# Design review: a nanobody against a streptococcal DUF6054 family protein

Target, a DUF6054 family protein from Streptococcus, possibly a single domain of it: MDLRAKQLIGNFSATLEEVTALLKEQLEGKLIFESWRTTTDTKVVLLIFEYYYIVSGGAVFSNSESSSLTIMLTQNPDYQTADLVGSGHGGRMFSEIGQNWSHVLDAEKILYRNGFSNYR

Starting binder, a 116-residue nanobody (VHH): EVQLVESGGGLVQAGGSLGLSCSASGLTFSNTAFGWYRQAPGKQREFVARIFVSGGTYYADTVKGRFTISRDNAKNTVYLQMNSLKPEDTAVYYCSSNVNPFDTYWGQGTLVTVSS

Structure prediction before any mutation:
């Protein structure tokens, strides 16, 4: 199993709702799960995107070739954070580590544009 | 050097309104989020409101519907309009800014007293 993870901290450039909308608009994966939790001072959203691949070159197709991107966004009065995890099972035809890494980097790029950065 | 200066505090009767201002300098105002916090005597400082760089806003449950945060990028000023004030709103109000994810700057505070 290939796993790619990133942890980012935000500067309150955009709300979690605004960031979620951008992720849903700009990421190519299929959103398969979205769950919001709100307490008195903390808001969390969990998003799961699924990426589905069709192998060409002789019309070979395999439904077992997929990957997922999990995003958790957290906001309280003092912090915004994002946790990005790419995972999935892929054969050699789907670029195992590279595909999971690519999806994480796509989300990271969107988050960077919206005030997130790496931890110090 | 980042400086935040609050003004507009004072004495007001319950049910009344008061507007606070926070003048900011030493930062790129249009790329900075701002917040208001308050601290009553003997209590921990608590969050009141935040205005995001995007213009989005977020409020503590205790002030939703009564307080409005806003900003004027041309004047480098953040505002807190407080309506329907209650004695429980009595506190020193602090302006804050998040210039980057790692640093929060604070003003000196302005006292708001709400009498019954």
């Amino acid at each position: 199993m290939d796993l790619r993870a990133k942890q980012l901290i935000g500067n309150f450039s955009a709300t979690l709702e605004e960031v979620t909308a951008l992720l849903k608009e700009q990421l190519e994966g299929k959103l398969i799960f979205e769950s919001w939790r709100t307490t008195t001072d903390t808001k969390v959203v969990l998003l799961i995107f699924e990426y589905y691949y069709i192998v060409s070159g002789g019309a070979v197709f395999s439904n077992s070739e997929s990957s997922s991107l999990t995003i958790m966004l957290t906001q309280n009065p003092d912090y915004q954070t994002a946790d990005l995890v790419g995972s999935g099972h892929g054969g050699r035809m789907f670029s195992e580590i590279g595909q999971n890494w690519s999806h994480v980097l796509d989300a990271e790029k969107i988050l960077y544009r919206n005030g997130f950065s790496n931890y110090r | 050097e980042v400086q935040l200066v609050e003004s507009g505090g004072g004495l007001v009767q319950a049910g009344g309104s008061l507007g606070l201002s926070c003048s900011a300098s030493g930062l790129t105002f249009s790329n900075t989020a701002f917040g208001w916090y308050r601290q009553a005597p003997g209590k921990q400082r608590e969050f009141v409101a935040r205005i995001f760089v995007s213009g989005g806003t977020y409020y503590a449950d205790t002030v939703k519907g009564r307080f409005t945060i806003s900003r004027d990028n041309a004047k480098n000023t953040v505002y807190l309009q407080m309506n329907s004030l209650k004695p429980e709103d009595t506190a020193v109000y602090y302006c804050s800014s998040n210039v980057n994810p790692f640093d929060t700057y604070w003003g000196q505070g302005t006292l708001v007293t709400v009498s019954s």

Residues are numbered sequentially along each chain, not by an antibody scheme. All structures and binding effects here are computed, and none has been measured.

The site centers on the target's Phe12, in a loop running from Asn11 to Thr15. The binder's Ala33, Arg50, Phe52 and Asn98 surround it, and CDR2 forms backbone hydrogen bonds with the loop. On one side, the binder's framework residues Tyr37 and Phe47 meet the target around Pro77 and Asp78. On the other, CDR3 reaches the target's Ile9 strand and its C-terminal Tyr119 and Arg120.

## 1. Phe52 to Tyr and Tyr58 to Val

Checked in silico, Phe52 to Tyr with Tyr58 to Val looks like a large downgrade. In CDR2 of the starting binder, Phe52 lies against target residues Phe12 through Thr15 and Gln75, while Tyr58 only grazes the surface near Asp41. The variant has no reliable placement on the target. The added hydroxyl may crowd a snug site, but the two mutations cannot be separated, and neither is kept.

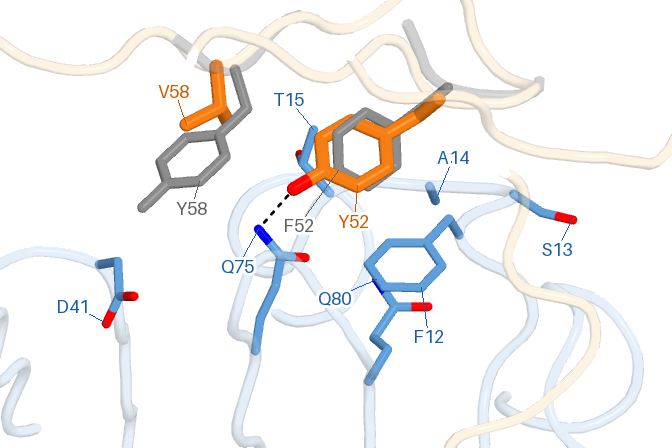
Phe52 to Tyr and Tyr58 to Val near target Phe12 to Thr15, Asp41 and Gln75, with old side chains gray, new ones orange and target residues blue. Here and below, any dashes link polar atoms that lie close in one sampled model; the description keeps to bonds found in a majority of the models.

## 2. Ser54 to Asn and Phe102 to Asp

Ser54 to Asn with Phe102 to Asp makes predicted binding much weaker. Ser54 in CDR2 hydrogen-bonds to the target's Glu18 and the backbone of its Ser13. Phe102 in CDR3 rests on target Ile9, Tyr119 and Arg120. The variant yields no trustworthy complex. A small carboxylate is plausibly a poor substitute for a ring on that patch, though Asn54 may share the blame. Both are dropped.

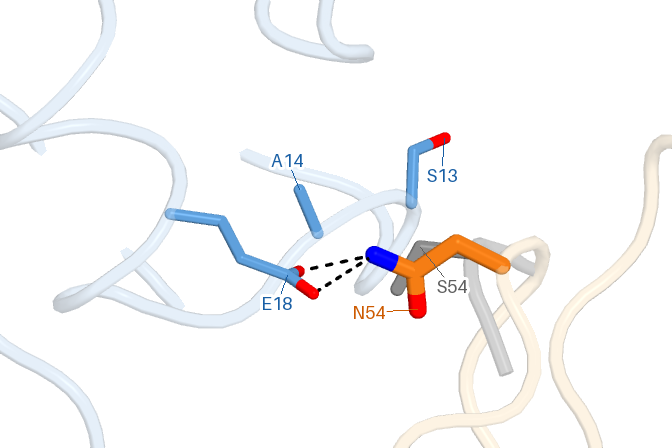
Ser54 to Asn beside target Ser13, Ala14 and Glu18.

## 3. Phe52 to Gln

Once Phe52 to Gln is introduced, the nanobody is predicted to be a far weaker binder. The ring that covered the target's Phe12 loop gives way to a flexible, polar chain, and the binder no longer settles into a clear position. This mutation stands alone, so it points to a real dependence on the side chain at 52. Phe stays.

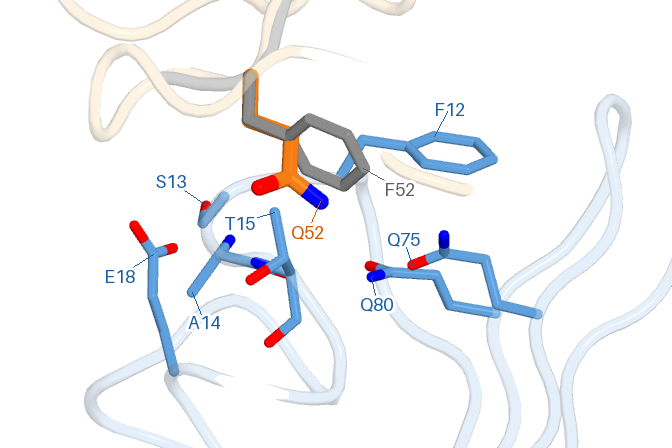
Phe52 to Gln, overlaid on the earlier design's pose, near target Phe12 to Thr15 and Gln75.

## 4. Gly56 to Ser

The binder bearing Gly56 to Ser is predicted to engage the target more tightly than the best design so far. Gly56, in CDR2, only brushes the target's Thr15. Serine adds a hydroxyl that hydrogen-bonds to Glu18 on a target helix, a carboxylate the binder's Ser54 already contacts. This second donor seems to outweigh the loss of a hydrogen bond elsewhere, between binder Tyr37 and target Asp78. Ser56 is carried forward.

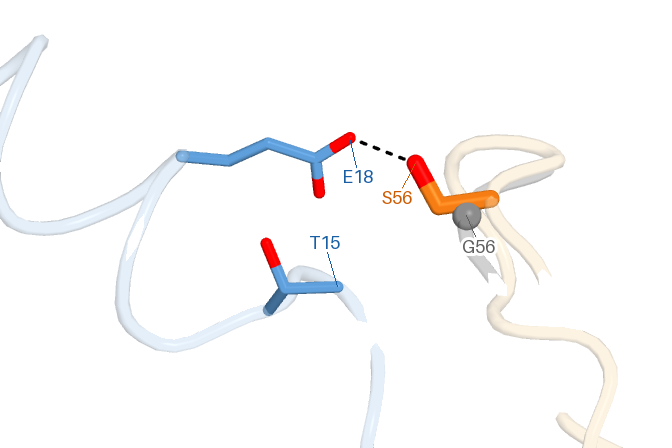
Gly56 to Ser beside target Thr15 and Glu18.

## 5. Phe52 to Ser

For Phe52 to Ser, predicted binding is far lower. Serine is too short to span the target surface from Phe12 to Thr15 and across to Gln75, and no dependable binding position emerges. The newly added Ser56 does not appear to compensate for the missing ring, and the mutation is discarded.

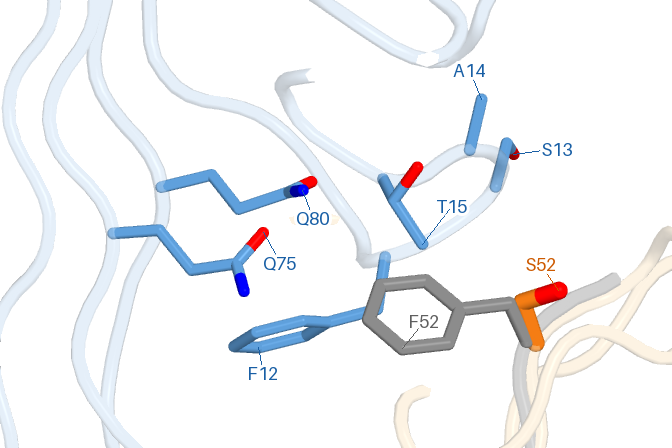
Phe52 to Ser, overlaid on the earlier design's pose, near target Phe12 to Thr15 and Gln75.

## 6. Phe52 to Asn

Evaluated in silico, Phe52 to Asn looks like a major step down. The binder's placement is again uncertain. Although the target offers polar neighbors in Ser13, Thr15 and Gln75, none of Gln, Ser or Asn replaces the ring. The likely need is for a broad, nonpolar face, so Phe52 remains.

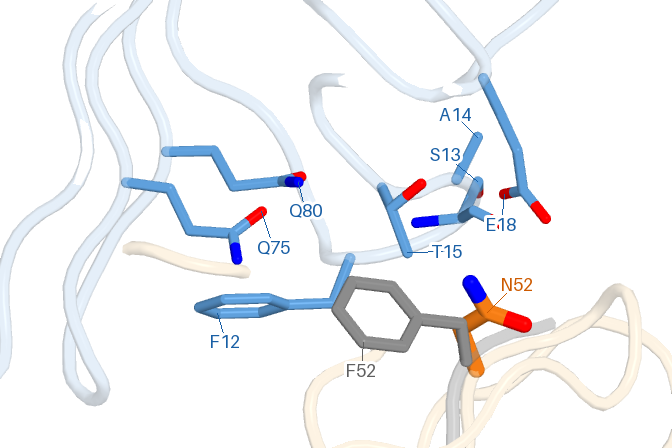
Phe52 to Asn, overlaid on the earlier design's pose, near target Phe12 to Thr15 and Gln75.

## 7. Pro101 to Glu

Pro101 to Glu makes essentially no difference to predicted binding. In CDR3, the proline sits against the target's Ile9, Gly10 and Asn11. Glutamate keeps the Ile9 contact and gives up the other two, but reaches the target's Ser117 and hydrogen-bonds to it. The exchange appears to be even, and the best design so far keeps its proline.

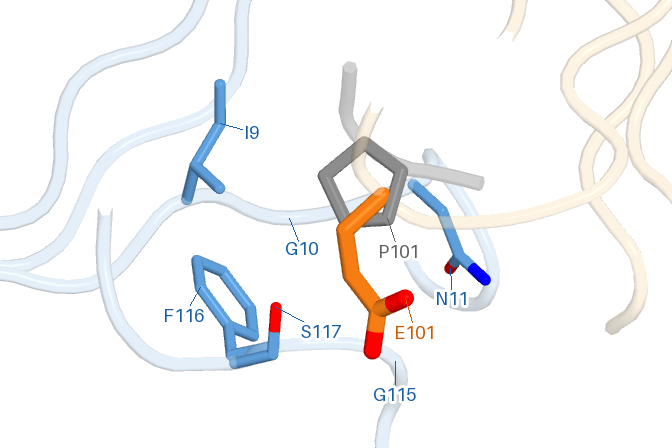
Pro101 to Glu near target Ile9, Gly10, Asn11 and Ser117.

## 8. Ser54 to Thr and Phe102 to Tyr

With Ser54 to Thr and Phe102 to Tyr introduced, the nanobody becomes a tighter binder in the prediction. Thr54 keeps serine's hydrogen bonds to target Ser13 and Glu18 and, with its extra methyl group, now presses against Ala14 and Glu18. Tyr102 retains the ring's contact with target Ile9 and Tyr119, also rests on Arg120, and hydrogen-bonds to the backbone of Asn118 and Arg120.

Each mutation preserves an existing interaction and adds to it, so either or both could account for the gain. Both are carried forward.

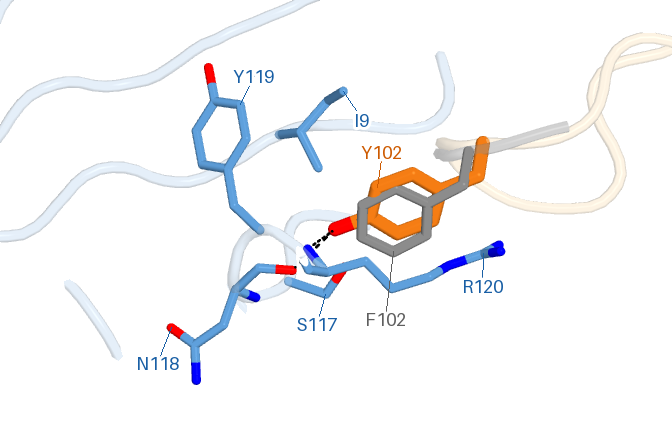
Phe102 to Tyr near target Ile9, Asn118, Tyr119 and Arg120.

## 9. Asn98 to Met and Tyr102 to Leu

The binder bearing Asn98 to Met and Tyr102 to Leu is expected to engage the target less tightly than the best design so far. Met98 in CDR3 contacts the target's Phe12, as asparagine did. Leu102 loses the tyrosine's packing and hydrogen bonds and only skims target Arg120. Binder Tyr37 regains its bond to target Asp78, but that is not enough. The contacts point toward position 102 without proving it, and neither mutation is kept.

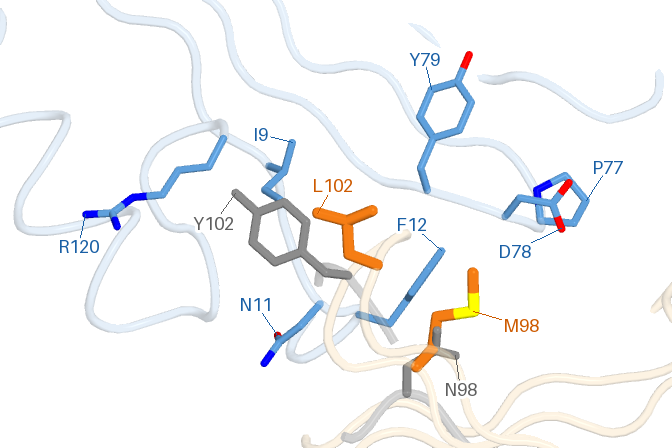
Tyr102 to Leu and Asn98 to Met near target Ile9, Phe12 and Arg120.

## 10. Pro101 to Ile

For Pro101 to Ile, computed binding is lower. Isoleucine still meets the target's Ile9 but leaves Gly10 and Asn11. Glutamate gave up the same contacts and gained a hydrogen bond to target Ser117, which this nonpolar side chain cannot make. That may explain the different outcomes. Pro101 is retained.

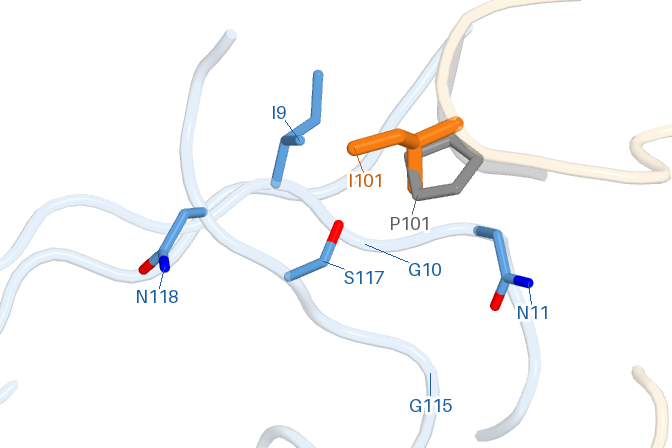
Pro101 to Ile near target Ile9, Gly10, Asn11 and Ser117.

## 11. Tyr58 to Trp

Tested in silico, Tyr58 to Trp looks like an upgrade. The tyrosine in CDR2 has no consistent contact with the target. The larger indole lies against target Asp41, Gln75, Asn76 and Pro77, apparently bridging a gap the single ring left open. Even a mostly polar patch can offer a flat ring useful packing along its backbone and side-chain carbons. Trp58 joins the best design so far.

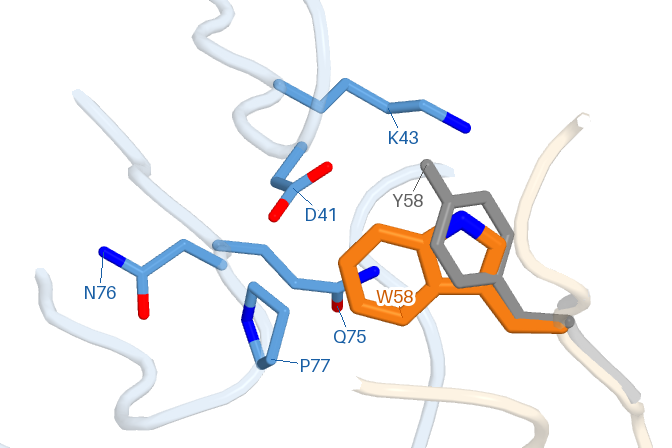
Tyr58 to Trp near target Asp41, Gln75, Asn76 and Pro77.

## 12. Arg50 to Glu

Arg50 to Glu makes modelled binding much weaker. The arginine, in CDR2, links two parts of the site by leaning on the target's Phe12 and hydrogen-bonding to the backbone of its Pro77. With glutamate, no convincing complex forms. The shorter, negatively charged side chain cannot donate to a backbone carbonyl and is probably a poorer partner for an aromatic ring. Arg50 stays.

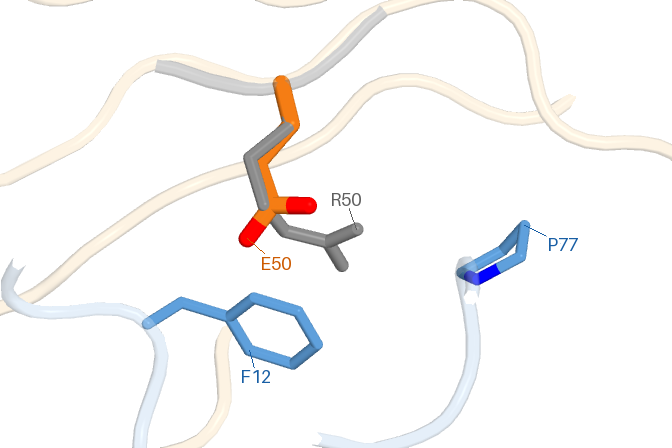
Arg50 to Glu, overlaid on the earlier design's pose, near target Phe12 and Pro77.

## 13. Arg50 to Leu and Tyr102 to Gly

Once Arg50 to Leu and Tyr102 to Gly are introduced, the nanobody is expected to be a far weaker binder. Leu50 still touches the target's Phe12 but loses the bond to Pro77. Gly102 has no side chain and makes no lasting contact, and the neighboring binder Pro101 slips off target Gly10. With two regions disturbed at once, the loss cannot be apportioned. Both mutations are set aside.

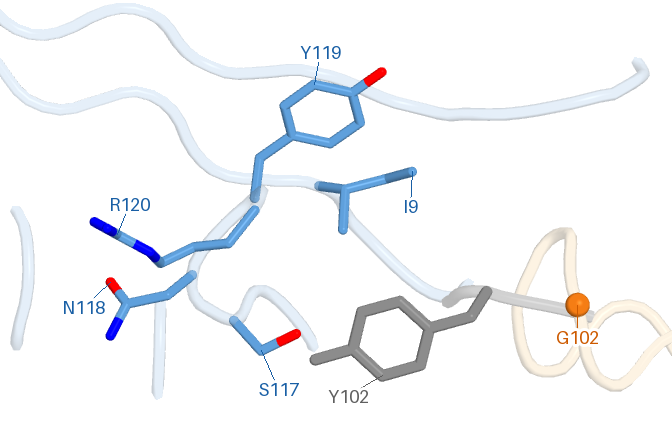
Tyr102 to Gly near target Ile9, Asn118, Tyr119 and Arg120.

## 14. Val53 to Ile and Tyr102 to Lys

The binder bearing Val53 to Ile and Tyr102 to Lys is predicted to hold the target less tightly than the best design so far. Ile53 in CDR2 reproduces valine's backbone bonds to target Phe12 and Ser13 and its packing on Ser13. Lys102 only brushes target Asn118 and Arg120, bringing a positive charge near the arginine. The lost tyrosine contacts are the likelier cause, though the pair leaves that open. Neither is adopted.

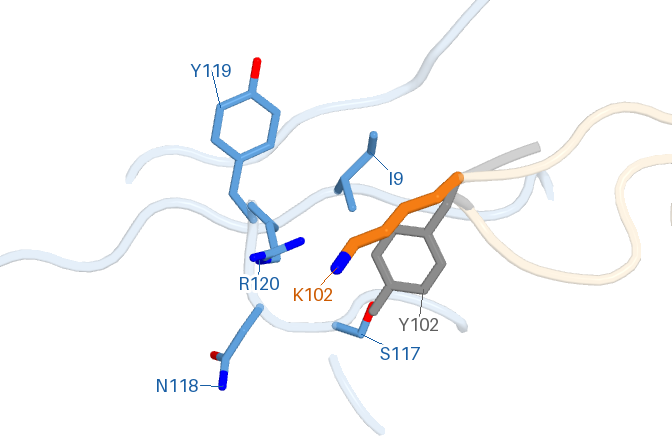
Tyr102 to Lys near target Ile9, Asn118, Tyr119 and Arg120.

## 15. Tyr102 to His

For Tyr102 to His, predicted binding is about steady. Histidine makes only glancing contact with target Ile9, Ser117, Asn118 and Arg120, and lacks tyrosine's backbone hydrogen bond. The contacts do not explain why this costs so little. A flat ring may be what matters, and the result cautions against crediting that hydrogen bond too heavily. Tyr102 remains.

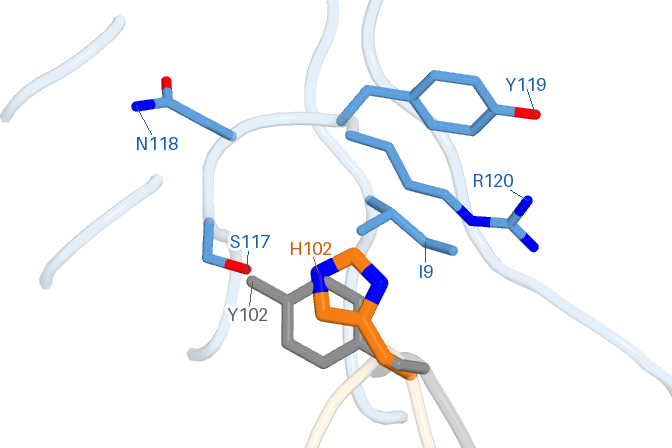
Tyr102 to His near target Ile9, Ser117, Asn118 and Arg120.

## 16. Pro101 to Gly

Examined in silico, Pro101 to Gly looks like a severe downgrade. Glycine stays near the target's Ile9, Gly10 and Asn11 but hardly engages them. Proline, glutamate and isoleucine all pack against Ile9, and losing that contact may be why glycine fares worst. Its flexibility could also loosen CDR3. The proline is kept.

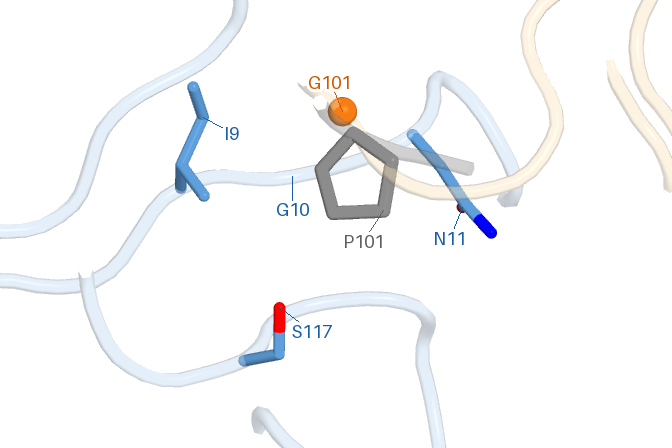
Pro101 to Gly near target Ile9, Gly10 and Asn11.

## 17. Thr54 to Ser and Tyr102 to Leu

Thr54 to Ser with Tyr102 to Leu makes predicted binding weaker. Ser54 keeps the hydrogen bonds to target Ser13 and Glu18 but gives up the packing on Ala14 and Glu18. Leu102 holds only target Ile9, releasing Asn118, Tyr119 and Arg120. Both designs containing Leu102 lose ground, which casts suspicion on it, but each has a second mutation. Thr54 and Tyr102 stay.

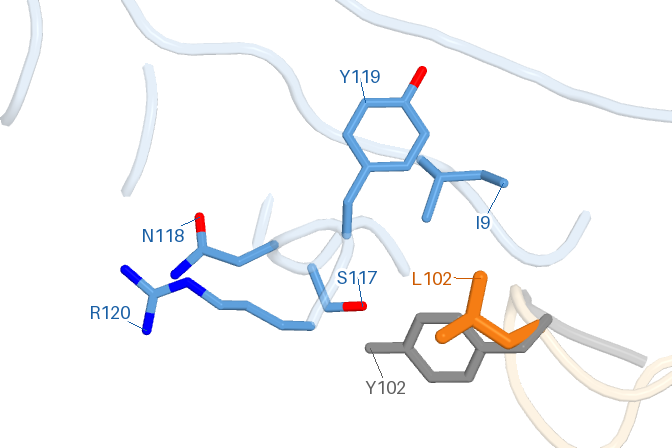
Tyr102 to Leu near target Ile9, Asn118, Tyr119 and Arg120.

## The best design and what the target wants

The best design overall comes from trial 11 and carries Ser54 to Thr, Gly56 to Ser, Tyr58 to Trp and Phe102 to Tyr. It is predicted to bind far better than the starting nanobody, with a confidently modelled interface.

Final sequence: EVQLVESGGGLVQAGGSLGLSCSASGLTFSNTAFGWYRQAPGKQREFVARIFVTGSTWYADTVKGRFTISRDNAKNTVYLQMNSLKPEDTAVYYCSSNVNPYDTYWGQGTLVTVSS

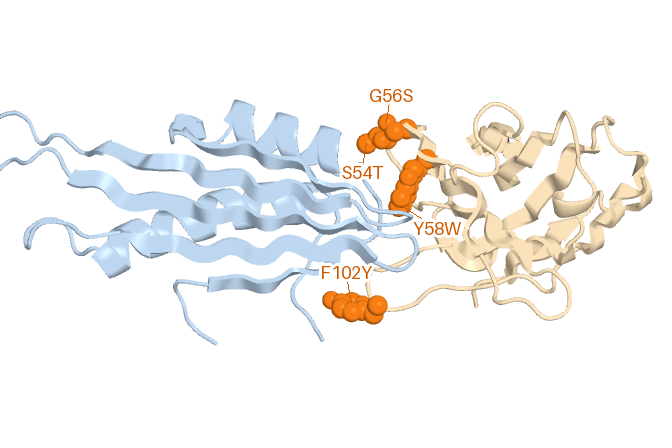
The final complex, with the target pale blue, the binder pale orange and side chains that differ from the start as orange spheres.

The predictions favor a binder anchored on the target's Phe12 loop. Binder Phe52 supplies a nonpolar ring across that loop, Arg50 ties it to the target's Pro77 backbone, and binder positions 53 and 54 bond to the loop's main chain. Around this core, they favor small hydroxyl side chains at binder positions 54 and 56 facing target Glu18, and a large aromatic at 58 over target Asp41 and Gln75 to Pro77.

In CDR3, the predictions favor proline at 101 against the target's Ile9 strand, with glutamate an even alternative. At 102 they favor a ring beside the target's C-terminus, with tyrosine and histidine about equal.

They argue against Gln, Ser or Asn at binder position 52, Glu at 50, and Gly or Ile at 101. Asp, Gly, Leu and Lys at 102 also look unpromising, though each was seen only alongside another mutation.